# A minibinder against a Bacillaceae DinB superfamily protein

The target is a DinB superfamily protein from Bacillaceae.

Target sequence: MSDILFKQFEQVRSWTIEVIKSIPEDIVHITPRGFSNNILWQIGHILSSTEYFLFELPEKNNHLPDNYVELFGTGTSPEQWKQRVPTVAQLITDLERQSDHIKQMSNNQMNQTIAKPKHGFQTVEDCASFSVLHEALHIGKIEEMKRILTCLE

Starting binder: MSEEERRRAEELYEEFRSLVERGEYRAAYRVLRKFAGFSYIVANEALSTPEGRRLQDEVFDKLEAQ

A model of the two together, with the target as the first chain:
Amino acid sequence: MSDILFKQFEQVRSWTIEVIKSIPEDIVHITPRGFSNNILWQIGHILSSTEYFLFELPEKNNHLPDNYVELFGTGTSPEQWKQRVPTVAQLITDLERQSDHIKQMSNNQMNQTIAKPKHGFQTVEDCASFSVLHEALHIGKIEEMKRILTCLE
Amino acid sequence: MSEEERRRAEELYEEFRSLVERGEYRAAYRVLRKFAGFSYIVANEALSTPEGRRLQDEVFDKLEAQ
Repeated sequence: MSDILFKQFEQVRSWTIEVIKSIPEDIVHITPRGFSNNILWQIGHILSSTEYFLFELPEKNNHLPDNYVELFGTGTSPEQWKQRVPTVAQLITDLERQSDHIKQMSNNQMNQTIAKPKHGFQTVEDCASFSVLHEALHIGKIEEMKRILTCLE
Repeated sequence: MSEEERRRAEELYEEFRSLVERGEYRAAYRVLRKFAGFSYIVANEALSTPEGRRLQDEVFDKLEAQ
């Protein structure tokens, strides 16, 4: 089971990075009509949420800069940005490093019970499985934002 | 904080507003994309006002209707 999950993480992260690299960088700051955020936020949210599900929840660990949760966490938005925001290039680097940290996880770590189960998540593997789905959902939002913003030309 | 960067962003915002007020929506959208030349803090400060949000929405609405 864990071997398939690691493969799924590799595949979804490859999709994320491929999609991000296809986006004109001059549209990532624009909030399309009907959205509460922009492509730059979406990229950071994938990164911050994956870190939360795989490392912070199960091990109280966080490999990301401390301010990323304030920039990209659930319930935040670009309108609230009061501090330096990383570039797309920096976020790609962070996503690649996070993928390397995930690859270093063992099957024993994946099978560990989390101390405070949430929403039916009992093991690290449960959290990680949801994180793959969550990343795929946000890839879809990014592609829709790209479609909208590139079609306005 | 760079006063020069902020001044340049304010000048670009005035160009954006003027184009929207003249109904030149495609040109206004091209100016909106030029805000990528600033730090995201400065771009966000210029565009996230109530007026900035309204003008951007007008551009989106008009271009989508074409």

All structures and binding outcomes here are computed predictions, not measurements.

## Binder helix 4 and the target loop around Pro32

Step 1 puts leucine in place of binder Phe60, whose ring lies against target Ile30, Pro32, Arg33 and Leu152. The variant comes out behind in the prediction. Leucine keeps only Pro32 and Arg33, and binder Arg26 loses its hydrogen bond to target Glu153. The smaller side chain probably cannot span this patch.

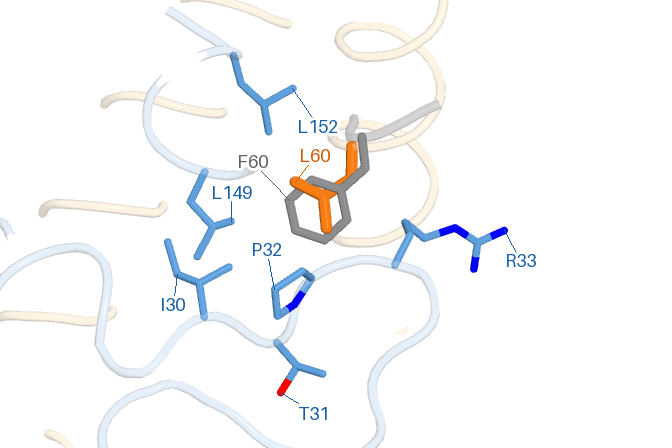
Leucine in place of binder Phe60 near target Ile30, Pro32, Arg33 and Leu152, with the old side chain gray, the new one orange and target residues blue. Dashes in these pictures mark polar contacts in a single prediction; the text follows the consensus of the predictions, so the two can differ.

Step 2 tries tyrosine in place of the same Phe60. This comes out far behind in the prediction. Tyrosine hydrogen-bonds to the target's Thr31 backbone but leaves Pro32, and binder Tyr29 loses touch with target Glu153. Accommodating the hydroxyl may pull the ring out of its best position.

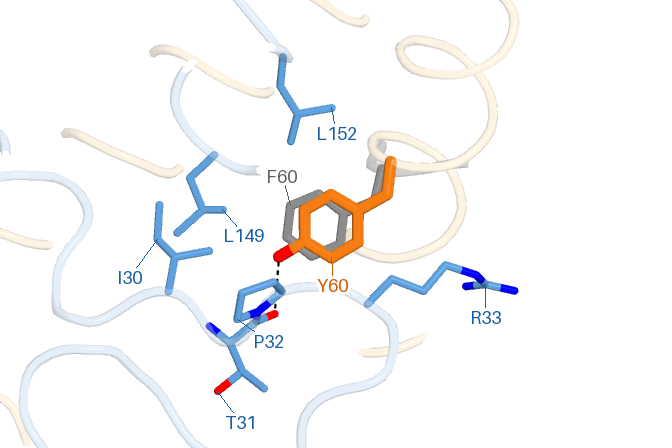
Tyrosine in place of binder Phe60, with target Ile30, Thr31, Pro32, Arg33 and Leu152.

Step 3 sets glutamate in place of binder Arg53, which hydrogen-bonds to the target's Thr31 backbone. The prediction leaves it far behind the parent sequence. The bond disappears and the new carboxylate sits near target Glu79, so charge repulsion likely compounds the loss.

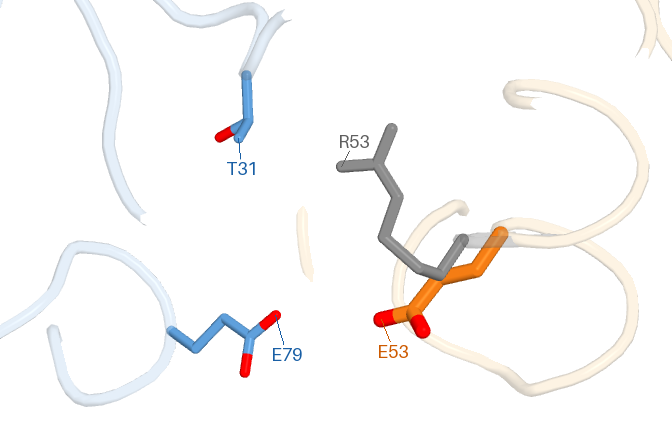
Glutamate in place of binder Arg53, with target Thr31 and Glu79.

Step 4 combines isoleucine in place of binder Phe60 with proline in place of binder Leu63; both original residues touch target Leu152. The pair comes out far behind, and no reliable bound arrangement is predicted. Isoleucine lacks the ring's reach and proline tends to break helices, but their effects cannot be separated.

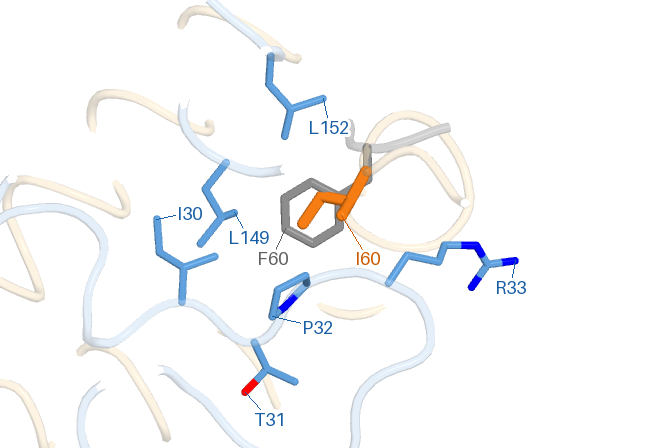
Isoleucine in place of binder Phe60, overlaid on the earlier pose, with target Ile30, Pro32, Arg33 and Leu152.

## The target's acidic residues and Ile30

Step 5 brings methionine in place of binder Arg33 and tyrosine in place of binder Ser48. The arginine forms salt bridges with target Asp26 and Glu153 and touches Ile27, while the serine grazes target Glu79. In the prediction, this variant lands far behind. Methionine still reaches Asp26 and Glu153 but cannot pair with their charges, and tyrosine leans on Glu79. Lost salt bridges are a plausible cause, though tyrosine's bulk may contribute.

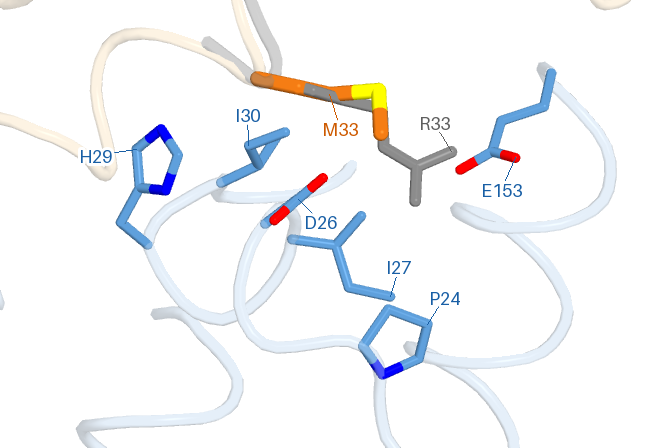
Methionine in place of binder Arg33, with target Asp26, Ile27 and Glu153.

Step 6 puts alanine in place of binder Leu32, which rests against target Ile30 and hydrogen-bonds through its backbone to target His29. The substitution comes out behind in the prediction. Alanine hardly reaches Ile30, and the hydrogen bond is gone. New contacts from binder Ser48 and Phe60 apparently do not make up for these losses.

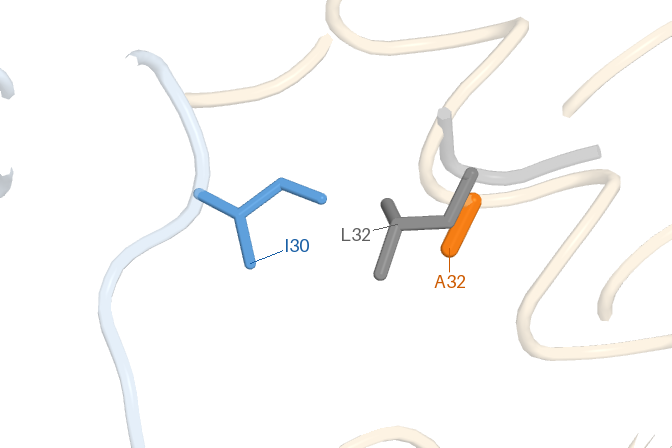
Alanine in place of binder Leu32, with target Ile30.

## Target Thr31 and Arg33

Step 7 pairs lysine in place of binder Gln56, which has no stable target contact, with asparagine in place of binder Asp57, which forms a salt bridge with target Arg33. Together they come out ahead in the prediction, and the variant becomes the parent sequence. Lys56 hydrogen-bonds to the target's Thr31 backbone, and Asn57 holds target Arg33 with a hydrogen bond. Binder Ala36, Asn44 and Ser48 also gain contacts. Lysine's long reach to the backbone may help, but this step cannot assign credit.

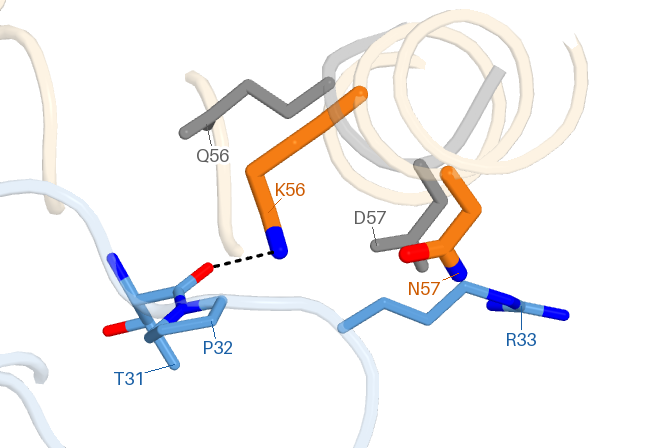
Lysine and asparagine in place of binder Gln56 and Asp57, with target Thr31, Pro32 and Arg33.

## Beside target Glu25 and Asp26

Step 8 introduces phenylalanine in place of binder Gly37, a helix 2 residue with no lasting target contact. The prediction puts it ahead, and it joins the parent sequence. The ring lies against target Glu25 and Asp26, probably covering surface that glycine leaves exposed. Replacing glycine may also steady the helix.

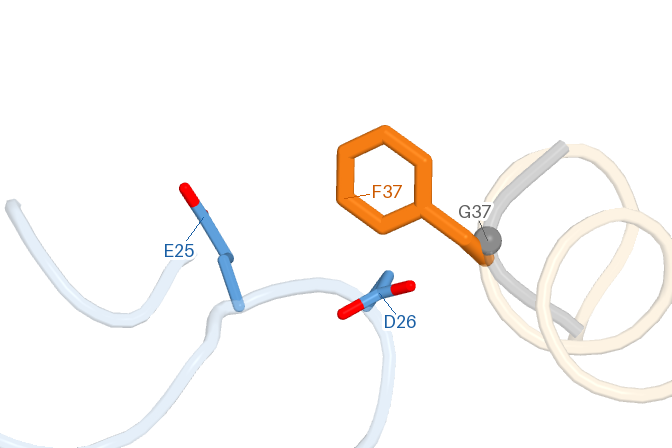
Phenylalanine in place of binder Gly37, with target Glu25 and Asp26.

Step 9 tries leucine in place of that Phe37. The two come out level in the prediction, so phenylalanine stays. Leucine covers the same target residues, suggesting that nonpolar bulk matters here more than aromaticity.

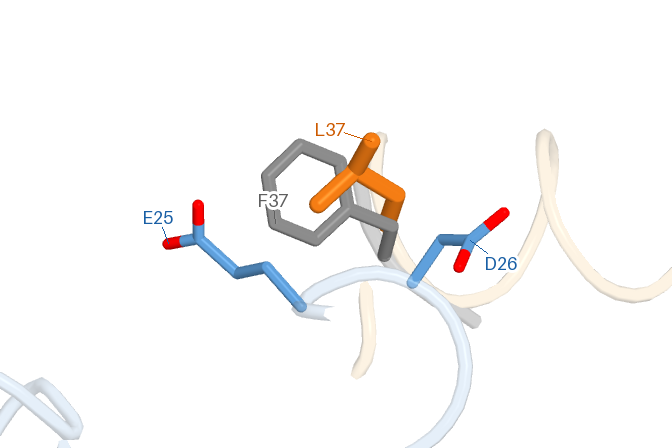
Leucine in place of binder Phe37, with target Glu25 and Asp26.

## The target's C-terminal end

Step 10 has lysine in place of binder Arg33, the partner of target Asp26 and Glu153, and phenylalanine in place of binder Leu63, which touches target Leu152. This combination falls behind in the prediction. Lysine still touches target Asp26, Ile27 and Ile30 but forms no salt bridge, while phenylalanine keeps Leu152. As with methionine, the missing bridges could explain the result, although neither substitution is tested alone.

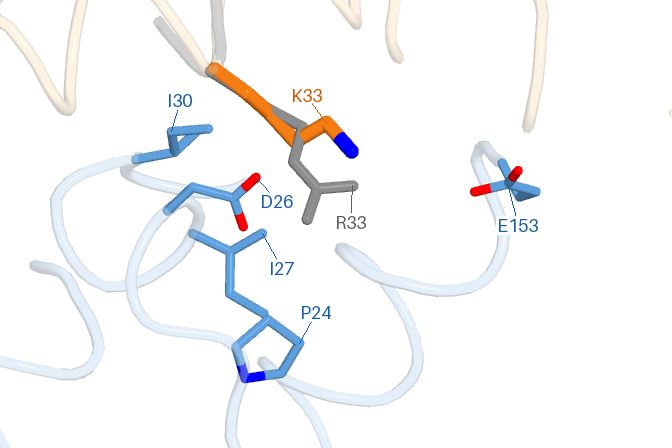
Lysine in place of binder Arg33, with target Asp26, Ile27, Ile30 and Glu153.

Step 11 sets lysine in place of binder Arg26, which hydrogen-bonds to the backbone of target Leu152 and Glu153. The variant comes out about even in the prediction, and arginine stays. Lysine only brushes Glu153, so those bonds at the chain's end seem to contribute little.

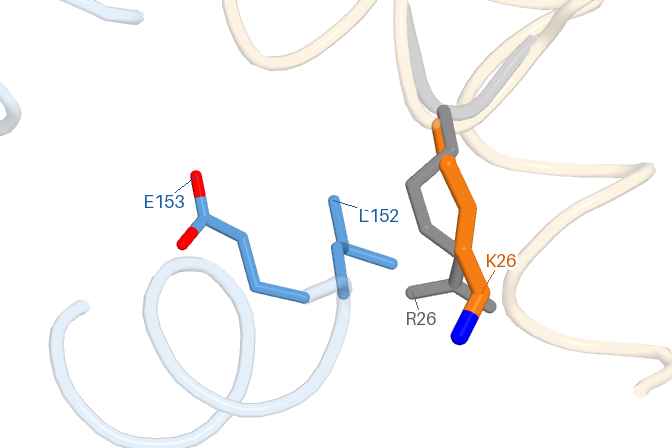
Lysine in place of binder Arg26, with target Leu152 and Glu153.

## Target Pro78 to Gln83 and the binder's helix 4

Step 12 joins serine in place of binder Asn44 with tyrosine in place of binder Asp61. The asparagine hydrogen-bonds to the target's Pro78 backbone, and the aspartate forms a salt bridge with target Arg33. The prediction places the pair behind the parent sequence. Both new side chains make only glancing contact. Binder Glu64 picks up a salt bridge to target Arg33, apparently too little to offset the lost polar interactions.

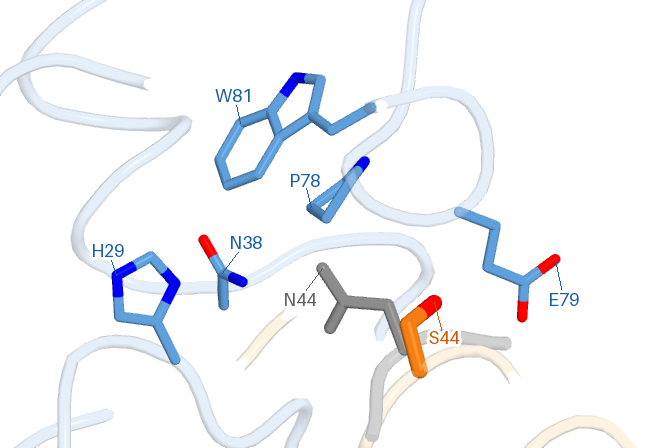
Serine in place of binder Asn44, with target Pro78, Glu79 and Trp81.

Step 13 uses threonine in place of binder Ile41, which lies along target Lys82 and Gln83, and isoleucine in place of binder Leu63, beside target Leu152. The result comes out far behind in the prediction. Threonine scarcely reaches its neighbors, isoleucine retains Leu152, and helix 2 contacts shift. Reduced nonpolar cover at position 41 is a likely factor, though isoleucine may share responsibility.

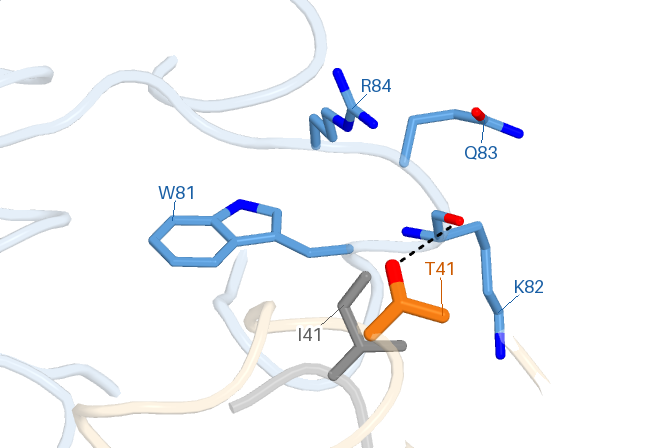
Threonine in place of binder Ile41, with target Lys82 and Gln83.

## Binder positions 29, 57 and 48

Step 14 puts asparagine in place of binder Tyr29 and serine in place of binder Asn57. The tyrosine touches target Leu152 and hydrogen-bonds to the Leu149 backbone, while Asn57 bonds to target Arg33. Predicted binding comes out far behind, with no dependable placement of the binder. Both replacements are shorter and may fail to reach their partners, but which matters more is unresolved.

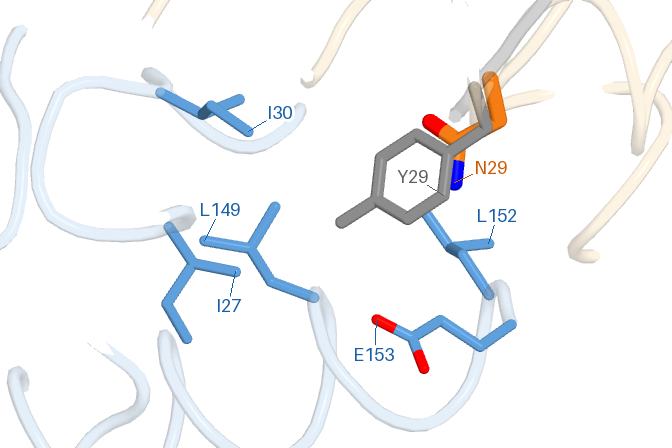
Asparagine in place of binder Tyr29, with target Leu149, Leu152 and Glu153.

Step 15 restores aspartate in place of binder Asn57, the hydrogen-bond partner of target Arg33. It comes out neither ahead nor behind in the prediction, and asparagine stays. The salt bridge returns, so either interaction appears adequate. This points to Lys56 as the likelier source of the gain in step 7.

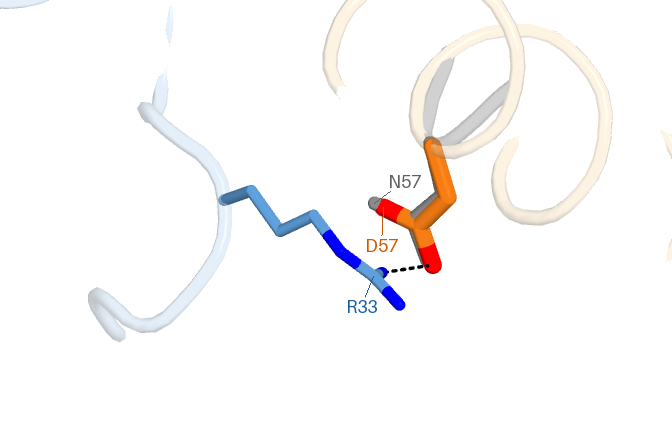
Aspartate in place of binder Asn57, with target Arg33.

Step 16 tries aspartate in place of binder Ser48, which rests against target Glu79. The prediction puts this variant far behind. Aspartate brings a negative charge close to Glu79, and helix 2 contacts rearrange. As in step 3, repulsion is the probable cause.

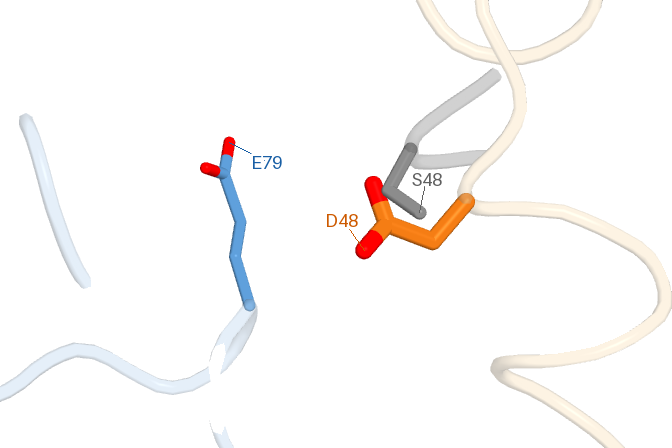
Aspartate in place of binder Ser48, with the old binder overlaid on the new pose beside target Glu79.

## The whole interface

The best design is the one from step 8, carrying Phe37, Lys56 and Asn57. It comes out far ahead of the starting binder in the prediction, with a confidently modelled interface.

Final binder: MSEEERRRAEELYEEFRSLVERGEYRAAYRVLRKFAFFSYIVANEALSTPEGRRLKNEVFDKLEAQ

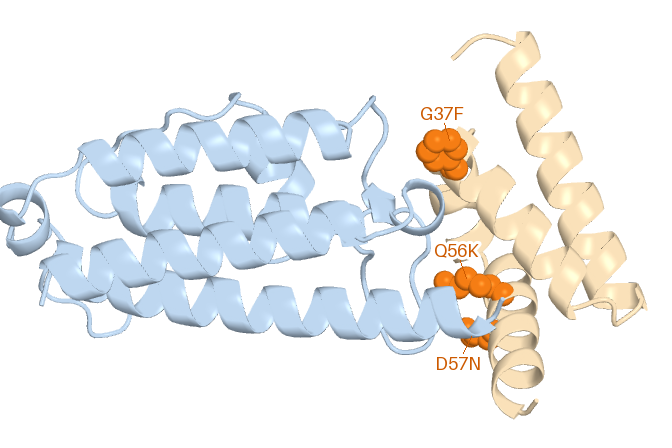
The final complex, with the target pale blue, the binder pale orange and side chains that differ from the start as orange spheres.

The predictions favor nonpolar cover from binder Phe60 between target Pro32 and Leu152, Leu32 against target Ile30, and phenylalanine or leucine at binder position 37 over target Glu25 and Asp26. They favor side chains that can donate hydrogen bonds to the target's Thr31 backbone from binder positions 53 and 56, and either asparagine or aspartate at 57 facing target Arg33. Binder position 26 accepts arginine or lysine.

Paired substitutions suggest, less firmly, keeping binder Arg33 between target Asp26 and Glu153, the long Tyr29, the nonpolar Ile41 and Leu63, and the polar Asn44 and Asp61. The predictions disfavor shrinking binder Leu32 or Phe60, adding a hydroxyl to that ring, and placing acidic residues at binder position 48 or 53, near target Glu79.